# Nanobody substitutions against a Micrococcales response regulator

The target is a response regulator transcription factor from Micrococcales.

Target sequence: MPSPAAAPAGVTEREWEVAQLIAQGLTNAEIAQQLYLSMPTIKTHTSRLFDKLGVTNRVQLAIRVLELSET

Starting nanobody, numbered sequentially along the chain: QVQLVESGGGLVQAGGSLRLSCAASGSSFDFLIVGWYRQAPGKQRDFLAVILSNGNTNYADSVKGRFTISRDNAKNTAYLQMNSLKVEDTAVYYCAALLRAHPSPNYWGQGTQVTVSS

Predicted starting complex, target first:
Amino acid sequence: MPSPAAAPAGVTEREWEVAQLIAQGLTNAEIAQQLYLSMPTIKTHTSRLFDKLGVTNRVQLAIRVLELSET
Amino acid sequence: QVQLVESGGGLVQAGGSLRLSCAASGSSFDFLIVGWYRQAPGKQRDFLAVILSNGNTNYADSVKGRFTISRDNAKNTAYLQMNSLKVEDTAVYYCAALLRAHPSPNYWGQGTQVTVSS
């Protein structure tokens, strides 16, 4: 049975929301518009995600989202 | 409801090629991200390749140049072309996907066995 993916430990709900949109292929501008956040805020969330998830780019982040959403 | 089904596995001699397919059953949908992984007995599941919704791809160093991920949106199917196969490529191969209609959680297939003999 599928269930909503929970944020990994140490990742905030807002950060996880950004991560999932990155994995869906949205640009920072599209994410900012969808979440009603500023571009600097999206960049900050992305940087924190990279540190927390141990990745160095958006493609690696998308891969981690795919793996971490596994049941 | 939704299931990912891998196909195309089997026995192949070293140096040979196989093409794996990943298709989703159930309702109509689009792949957003598709990834291929493998797991040999007694080992952790290894990442192999990913294709994103914009068509960008990324490969593990161990398969770069030998494996190619692709997708056919009209058939709602993703593929892994595996060339120059080695005995070390023997494993169960899994596809995983994030689907547009089901953005979370992602889905994993049941796996298809690939055995490379020398």
């Amino acid at each position: 049975m599928p269930s909503p993916a929970a944020a990994p430990a140490g990742v905030t709900e807002r950060e996880w929301e950004v991560a999932q949109l990155i994995a869906q292929g949205l640009t920072n501008a599209e994410i900012a518009q969808q979440l009603y956040l500023s571009m600097p805020t999206i960049k900050t969330h992305t940087s924190r995600l990279f540190d927390k998830l141990g990745v160095t780019n958006r493609v690696q982040l998308a891969i981690r989202v795919l793996e971490l959403s596994e049941t | 409801q939704v299931q990912l089904v891998e196909s195309g596995g089997g026995l192949v001699q070293a140096g040979g090629s196989l093409r794996l397919s990943c298709a989703a059953s159930g309702s109509s949908f689009d792949f957003l991200i598709v990834g291929w992984y493998r797991q040999a007995p007694g080992k952790q599941r290894d990442f192999l390749a990913v294709i994103l919704s914009n068509g960008n791809t990324n490969y593990a160093d161990s398969v770069k140049g030998r494996f190619t991920i692709s997708r056919d949106n009209a058939k709602n199917t993703a593929y892994l072309q595996m060339n120059s196969l080695k005995v070390e490529d023997t494993a169960v191969y899994y596809c995983a996907a994030l689907l547009r209609a089901h953005p979370s959680p992602n889905y994993w297939g049941q796996g298809t066995q690939v055995t490379v003999s020398s």

All structures and binding outcomes here are computational predictions, with none measured in the lab.

## Trial 1: F31L, I33L, N58G

The calculation favors F31L, I33L and N58G over the starting design. In CDR1, I33 rests against target A23, whereas L33 also reaches target A62 and L66. Leucine branches farther from the backbone, which may suit this nonpolar helical patch.

Binder position 31 has no steady contact before or after, and N58G in CDR2 gives up most of its contact with target V59. In CDR3, L98 now meets target L66 and P105 meets target T71. L33 is a plausible contributor, though its effect isn't isolated. All three substitutions carry forward into the incumbent, the best design so far.

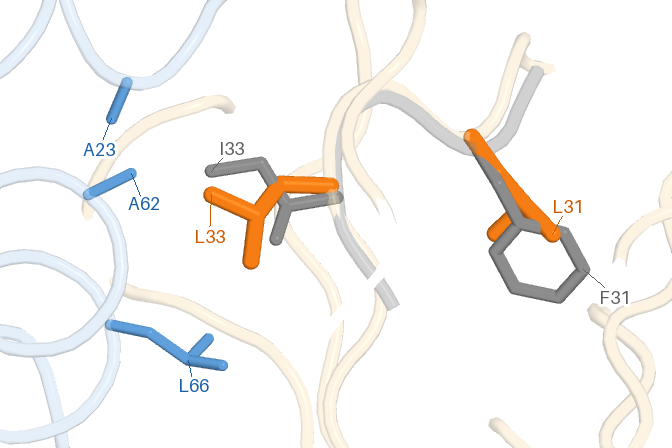
I33L and F31L are shown with target A23, A62 and L66, with old side chains gray, new ones orange and target residues blue. Each close-up shows one of several predicted models, with close polar atoms joined by dashes; the description keeps to bonds found in a majority of the models.

## Trial 2: T57F, N106R

Adding T57F and N106R ranks better, and both join the incumbent. In CDR3, N106 hydrogen-bonds to the target backbone at L66 and, through its own backbone, at S69. The longer R106 bonds to the backbone of target L66, E67 and S69, while its main chain pairs with target E70.

Backbone carbonyls are exposed where a helix ends, so a hydrogen-bond donor probably suits this spot. In CDR2, F57 only grazes target V59, as threonine does.

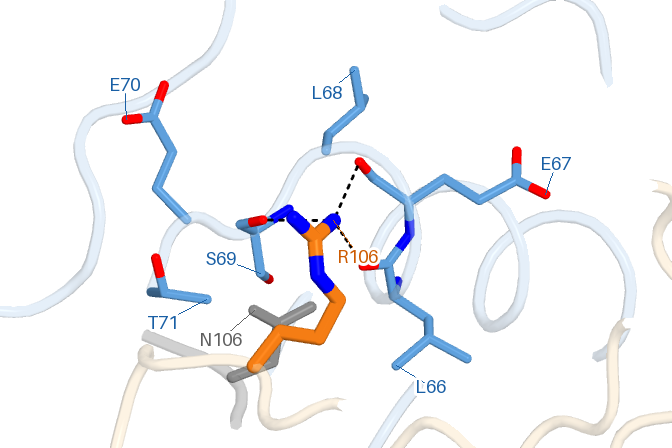
N106R is shown with target residues L66 through T71.

## Trial 3: S53D, N54G

S53D with N54G ranks far worse, so the incumbent stays. These CDR2 positions originally hydrogen-bond to the target backbone, S53 at Q24 and N54 at G25. The variant has no reliable predicted placement, so its contacts are unknown. Glycine removes the amide and aspartate cannot donate a hydrogen bond as serine does, so either could loosen this edge.

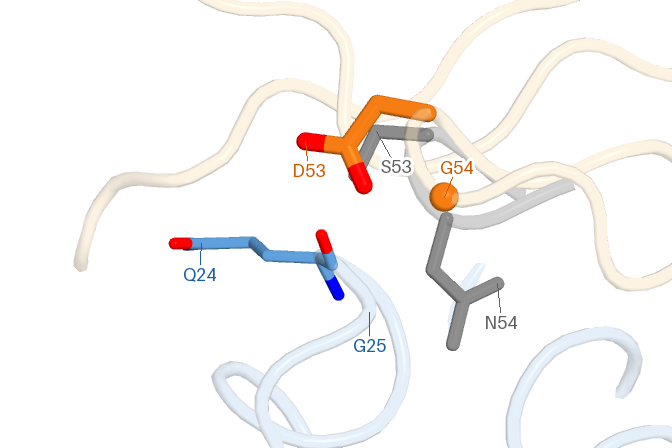
S53D and N54G are overlaid on the incumbent's pose with target Q24 and G25.

## Trial 4: F57Y, R106M

The pair F57Y and R106M is strongly disfavored and is dropped. The variant cannot be placed confidently. Methionine keeps much of arginine's length but cannot donate its hydrogen bonds to the backbone of target L66, E67 and S69. That seems a likelier cause than a hydroxyl added to binder F57, which hardly meets target V59.

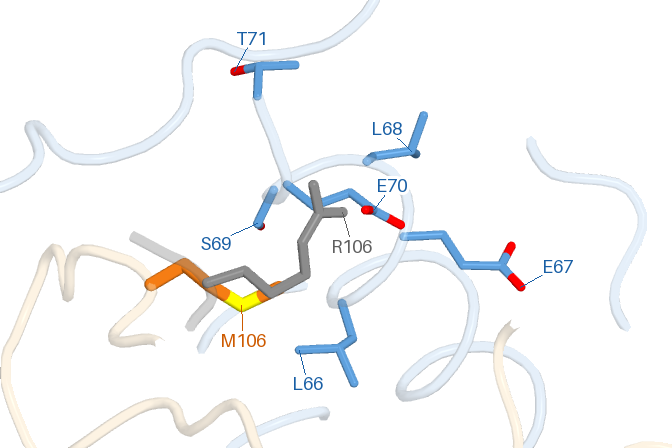
R106M appears with the target stretch from L66 to T71.

## Trial 5: L33M, R106Y

With L33M and R106Y, the design ranks far below the incumbent. No dependable complex emerges. Flexible methionine may fit target A23, A62 and L66 less neatly than leucine, and tyrosine's single hydroxyl is a poor replacement for arginine's spread of donors. The two effects can't be separated.

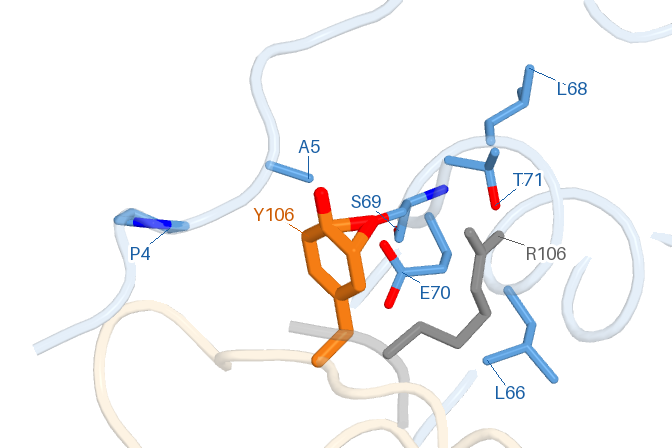
R106Y is drawn with target residues including L66, S69 and E70.

## Trial 6: L52V, L98F, S104N

The calculation strongly disfavors L52V, L98F and S104N. In the incumbent, binder L52 sits against target A62 and binder L98 against target L66, while binder S104 only brushes target E70. The variant's placement is uncertain. Valine may fall short and phenylalanine may crowd the helix, since hydrophobic side chains still need the right shape.

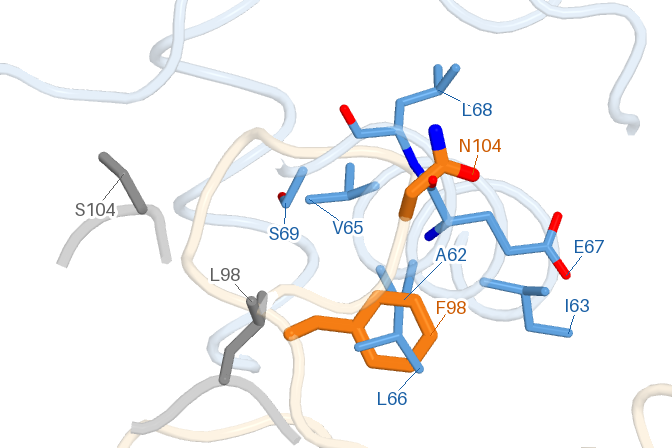
L98F and S104N are superimposed on the incumbent's pose with target residues including A62, L66 and S69.

## Trial 7: S53W, A96V, R106Y

Combining S53W, A96V and R106Y ranks much worse. Binder S53 ordinarily bonds to the backbone of target Q24, and binder A96 lies against target L66. Larger side chains may not fit either site, and arginine's bonds at the helix end are removed too. Without a trustworthy pose, all three remain suspects.

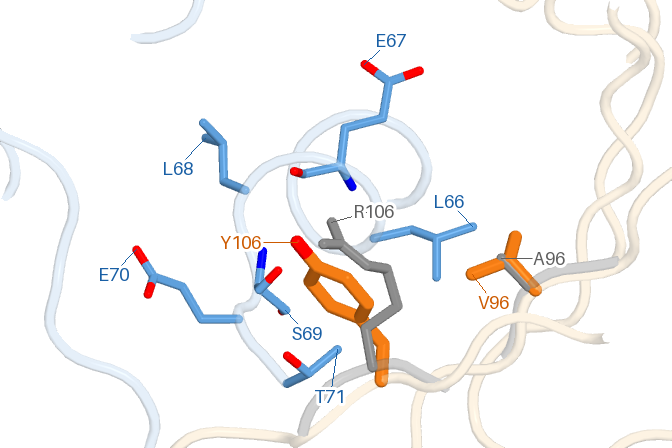
R106Y and A96V are laid onto the incumbent's pose with target L66 through T71.

## Trial 8: V50W, G58V

V50W and G58V are heavily disfavored together. In the incumbent's CDR2, V50 contacts target I63 and G58 skims target V59. The variant finds no convincing orientation. Tryptophan may be too large to lie against the helix, while valine restricts a backbone that glycine leaves flexible.

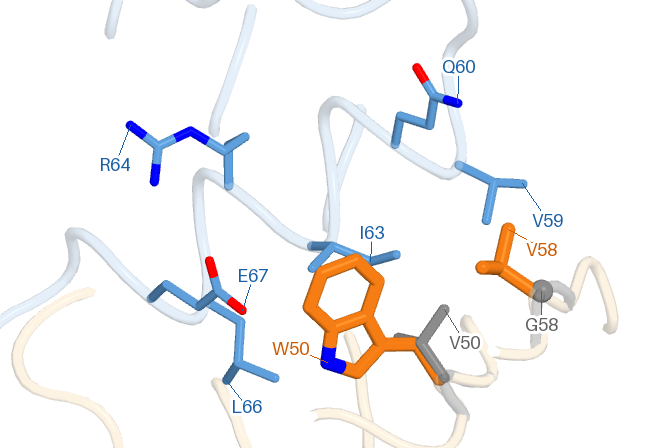
V50W and G58V are overlaid on the incumbent's pose with target residues including V59, Q60 and I63.

## Trial 9: L32N, L33F, A96L

The set L32N, L33F and A96L ranks far worse. The incumbent's L32 rests on target Q24, and its L33 and A96 both touch target L66. Enlarging two side chains that meet the same leucine could overfill the space, although the predicted complex is too uncertain to confirm a clash.

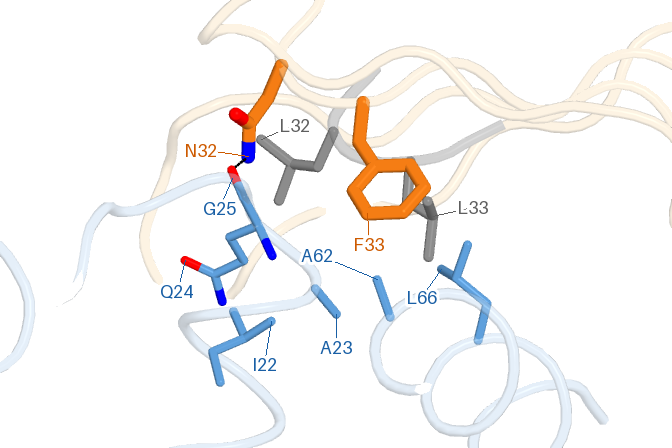
L33F and L32N are shown with target residues including A23, Q24, A62 and L66.

## Trial 10: G35D, L98R

Introducing G35D and L98R is strongly disfavored. G35 in CDR1 lies just within reach of target L66, and L98 in CDR3 packs against it. No reliable pose results. Both substitutions bring charge beside a nonpolar side chain, where shedding water would probably cost more than any new contact repays.

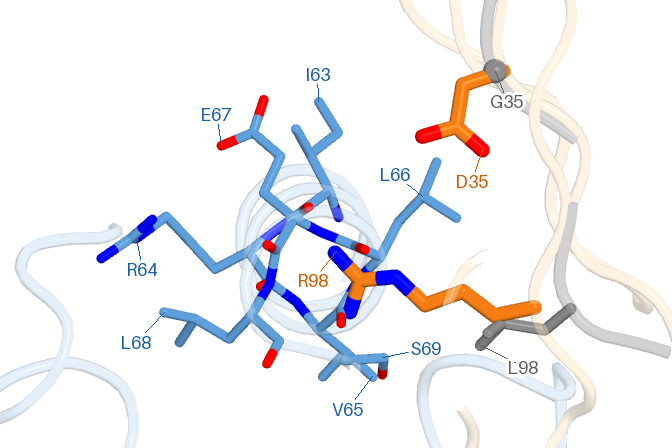
L98R and G35D are mapped onto the incumbent's pose with target I63 through S69.

## Trial 11: L33I, G35P

L33I with G35P ranks worse, and the incumbent holds. The nanobody shifts: its I33 contacts target Q24 in place of A23, A62 and L66, and its P35 now presses on target L66.

In the framework, Y37 trades its hydrogen bond to target E67 for one to the backbone of target L66, and F47 picks up both of those residues. Binder L32 loses target Q24, and binder V50 loses target I63. The new contacts apparently don't make up for the disrupted arrangement.

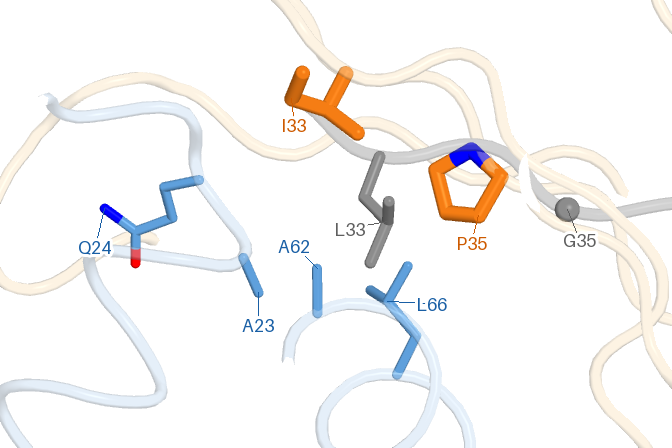
L33I and G35P appear with target A23, Q24, A62 and L66.

## Trial 12: N54H, S104F, R106Y

The calculation strongly disfavors N54H, S104F and R106Y. Binder H54 keeps the backbone hydrogen bond to target G25, and binder F104 only grazes target Q24. Binder Y106 lies against target V65, L66 and S69 but makes none of arginine's hydrogen bonds, while binder L98 moves from target L66 to Q24.

Framework R45 gains a salt bridge to target E70, and framework W108 packs against that glutamate. The loss despite these additions suggests that the helix-end bonds or the coverage of target L66 matter more.

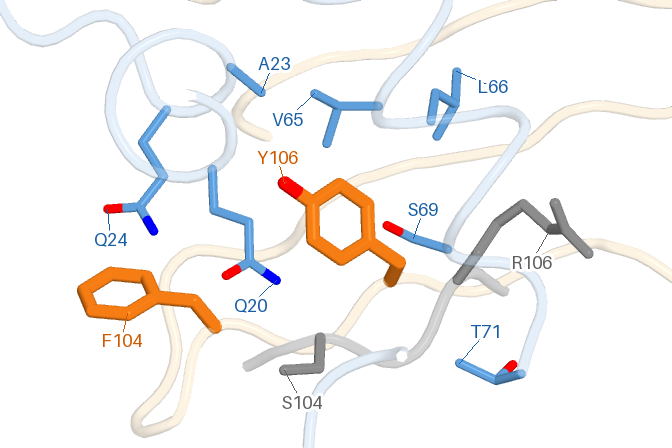
R106Y and S104F are drawn with target residues including Q24, V65, L66 and S69.

## Trial 13: L33G, S104G, R106G

Together, L33G, S104G and R106G rank far worse. They remove both the leucine that spans target A23, A62 and L66 and the arginine that bonds to the helix end. Those losses, perhaps with floppier loops, could explain why no well-defined complex is predicted.

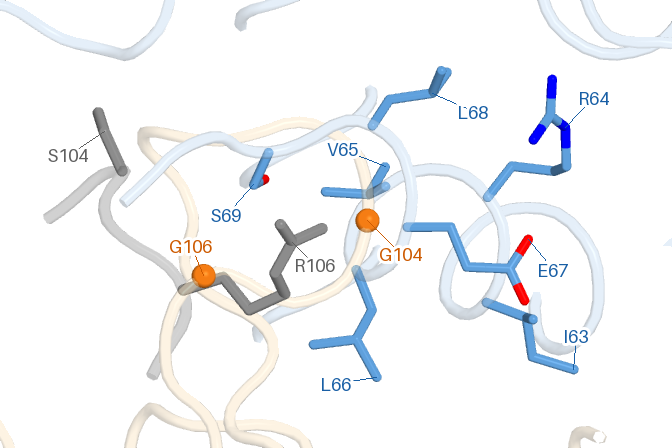
R106G and S104G are superimposed on the incumbent's pose with target I63 through S69.

## Trial 14: S104K, P105H, R106N

The set S104K, P105H and R106N ranks better and gives a new incumbent. All three lie in CDR3. K104 reaches target Q20, H105 keeps proline's contact with target T71, and neighboring P103 gains contact with target Q24.

Binder N106 bonds to the backbone of target L66 and S69, without arginine's bonds to target E67 and E70. Arginine is therefore dispensable in this setting, probably because asparagine can also donate to the helix end. Which substitution supplies the gain is unresolved.

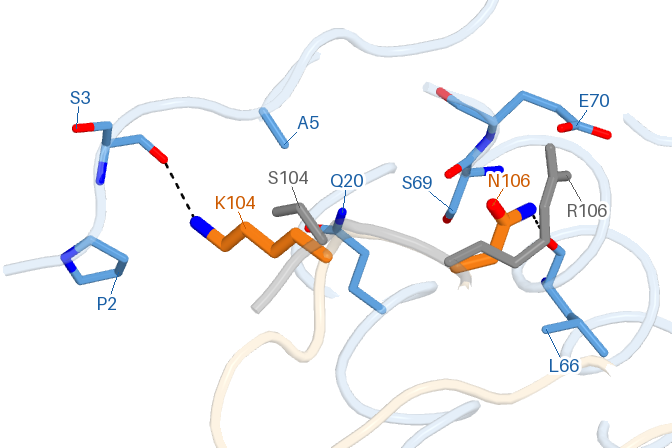
R106N and S104K are shown with target residues including Q20, L66 and S69.

## Trial 15: L32F, L52V, N106V

L32F, L52V and N106V are strongly disfavored, and none is kept. The variant lacks a credible pose. Valine at binder position 106 has no side-chain donor for the backbone of target L66 or S69. Shortening binder L52 may also open a gap at target A62, and enlarging binder L32 may crowd target Q24.

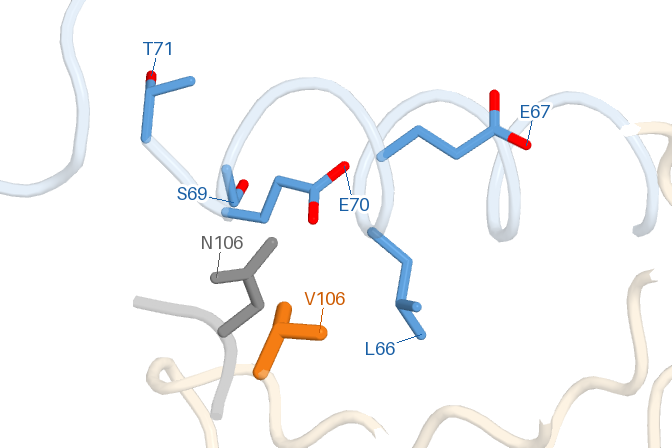
N106V appears with target L66, E67, S69, E70 and T71.

## Trial 16: G35D, K104L

Pairing G35D with K104L ranks much worse. Leucine replaces the lysine lying against target Q20, and aspartate again goes in near target L66. The new contacts can't be assigned reliably. Both trials containing G35D lose heavily, which points to poor tolerance of that charge, although neither tests it alone.

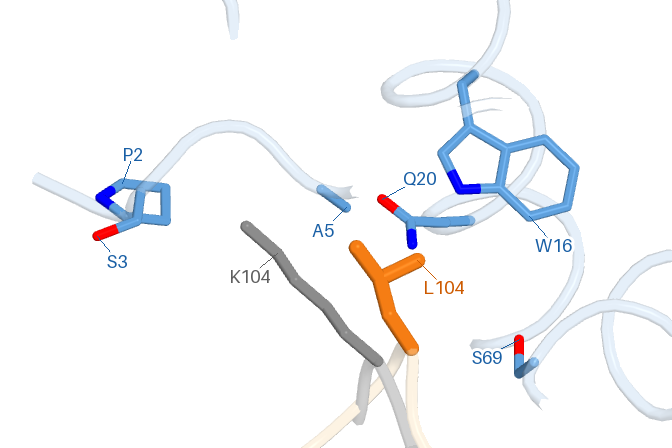
K104L is overlaid on the incumbent's pose with target residues including W16, Q20 and S69.

## Trial 17: L32H, A97R

The variant carrying L32H and A97R is disfavored by a wide margin. Histidine replaces the leucine resting on target Q24, and arginine replaces a CDR3 alanine that scarcely reaches target L66. A long charged side chain might disturb the base of the loop, but with no dependable pose, the contacts don't settle the cause.

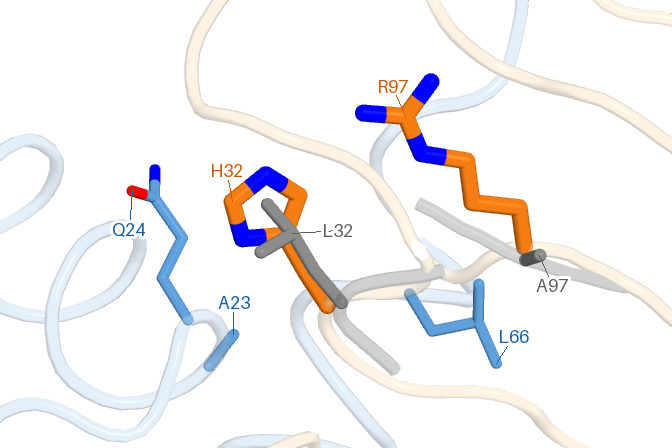
L32H and A97R are laid onto the incumbent's pose with target A23, Q24 and L66.

## Trial 18: L33F, N54I, H105Y

With L33F, N54I and H105Y, the design ranks far worse. Its placement is unresolved. Phenylalanine may again be too bulky for the patch at target A23, A62 and L66, and isoleucine lacks the amide suited to the backbone of target G25. What tyrosine does to the contact with target T71 is unknown.

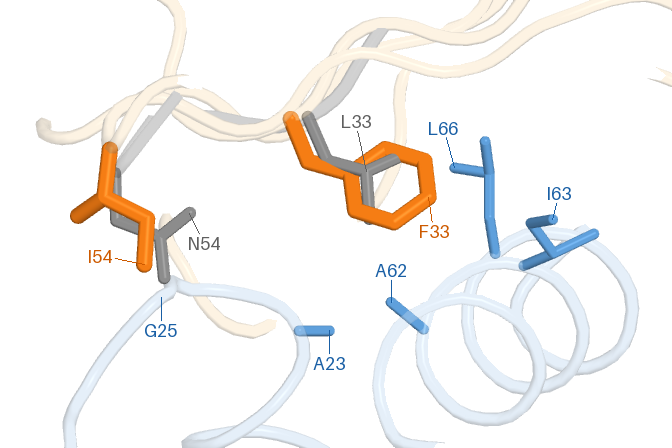
L33F and N54I are drawn with target A23, G25, A62, I63 and L66.

## Trial 19: L32G, K104S

The calculation favors L32G with K104S, and both enter the incumbent. Binder G32 keeps only a trace of leucine's contact with target Q24. Binder S104 merely brushes target Q20 and S69, giving up lysine's packing.

Framework Y37 gains contact with target L66, while binder S53 loses its hydrogen bond to target Q24. Smaller side chains at the rim may let the center settle, but the contacts don't clearly explain the improvement.

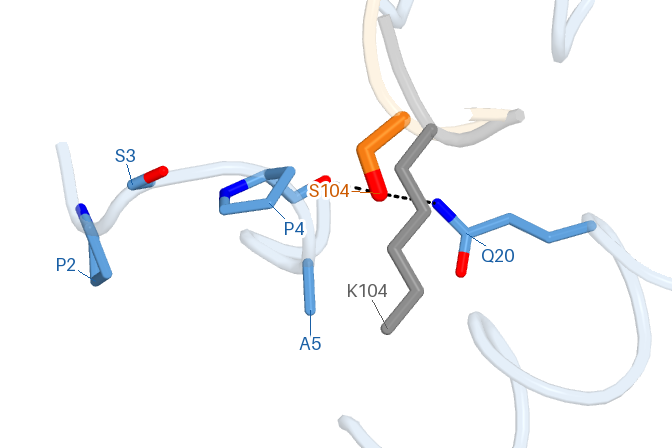
K104S is shown with target P2 through A5 and Q20.

## What the predictions favor

The incumbent from trial 19 is the best design overall. It ranks far better than the start and has a confidently predicted interface. Its net substitutions are F31L, L32G, I33L, T57F, N58G and P105H.

Final sequence: QVQLVESGGGLVQAGGSLRLSCAASGSSFDLGLVGWYRQAPGKQRDFLAVILSNGNFGYADSVKGRFTISRDNAKNTAYLQMNSLKVEDTAVYYCAALLRAHPSHNYWGQGTQVTVSS

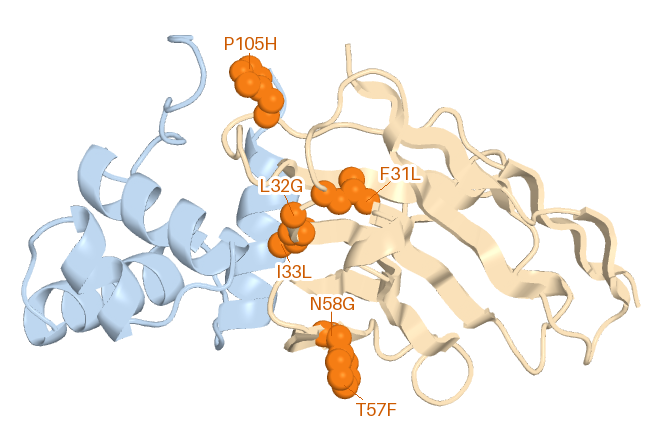
The final complex shows the target in pale blue and the binder in pale orange, with side chains that differ from the start as orange spheres.

The predictions favor a closely fitted nonpolar surface over target A23, A62, I63 and L66. Binder L33 spans target A23, A62 and L66, with binder A96 and L98 also covering that leucine. Binder L52 meets target A62, and binder F47 and V50 cover target I63. Framework Y37 contributes both packing and a hydrogen bond to target E67.

At the edges, the favored designs offer hydrogen bonds to the target backbone. Binder N54 serves target G25, and asparagine or arginine at binder position 106 serves the helix end around target L66. Binder P103 adds packing against target Q24, while binder positions 32 and 104 can be small.

The disfavored designs suggest avoiding extra bulk at binder positions 33, 50, 96 and 98, a shorter side chain at 52, charge at 35 or 98, and nonpolar, aromatic or glycine residues at 106. Every trial combines substitutions, so each of these preferences is an inference about predicted binding.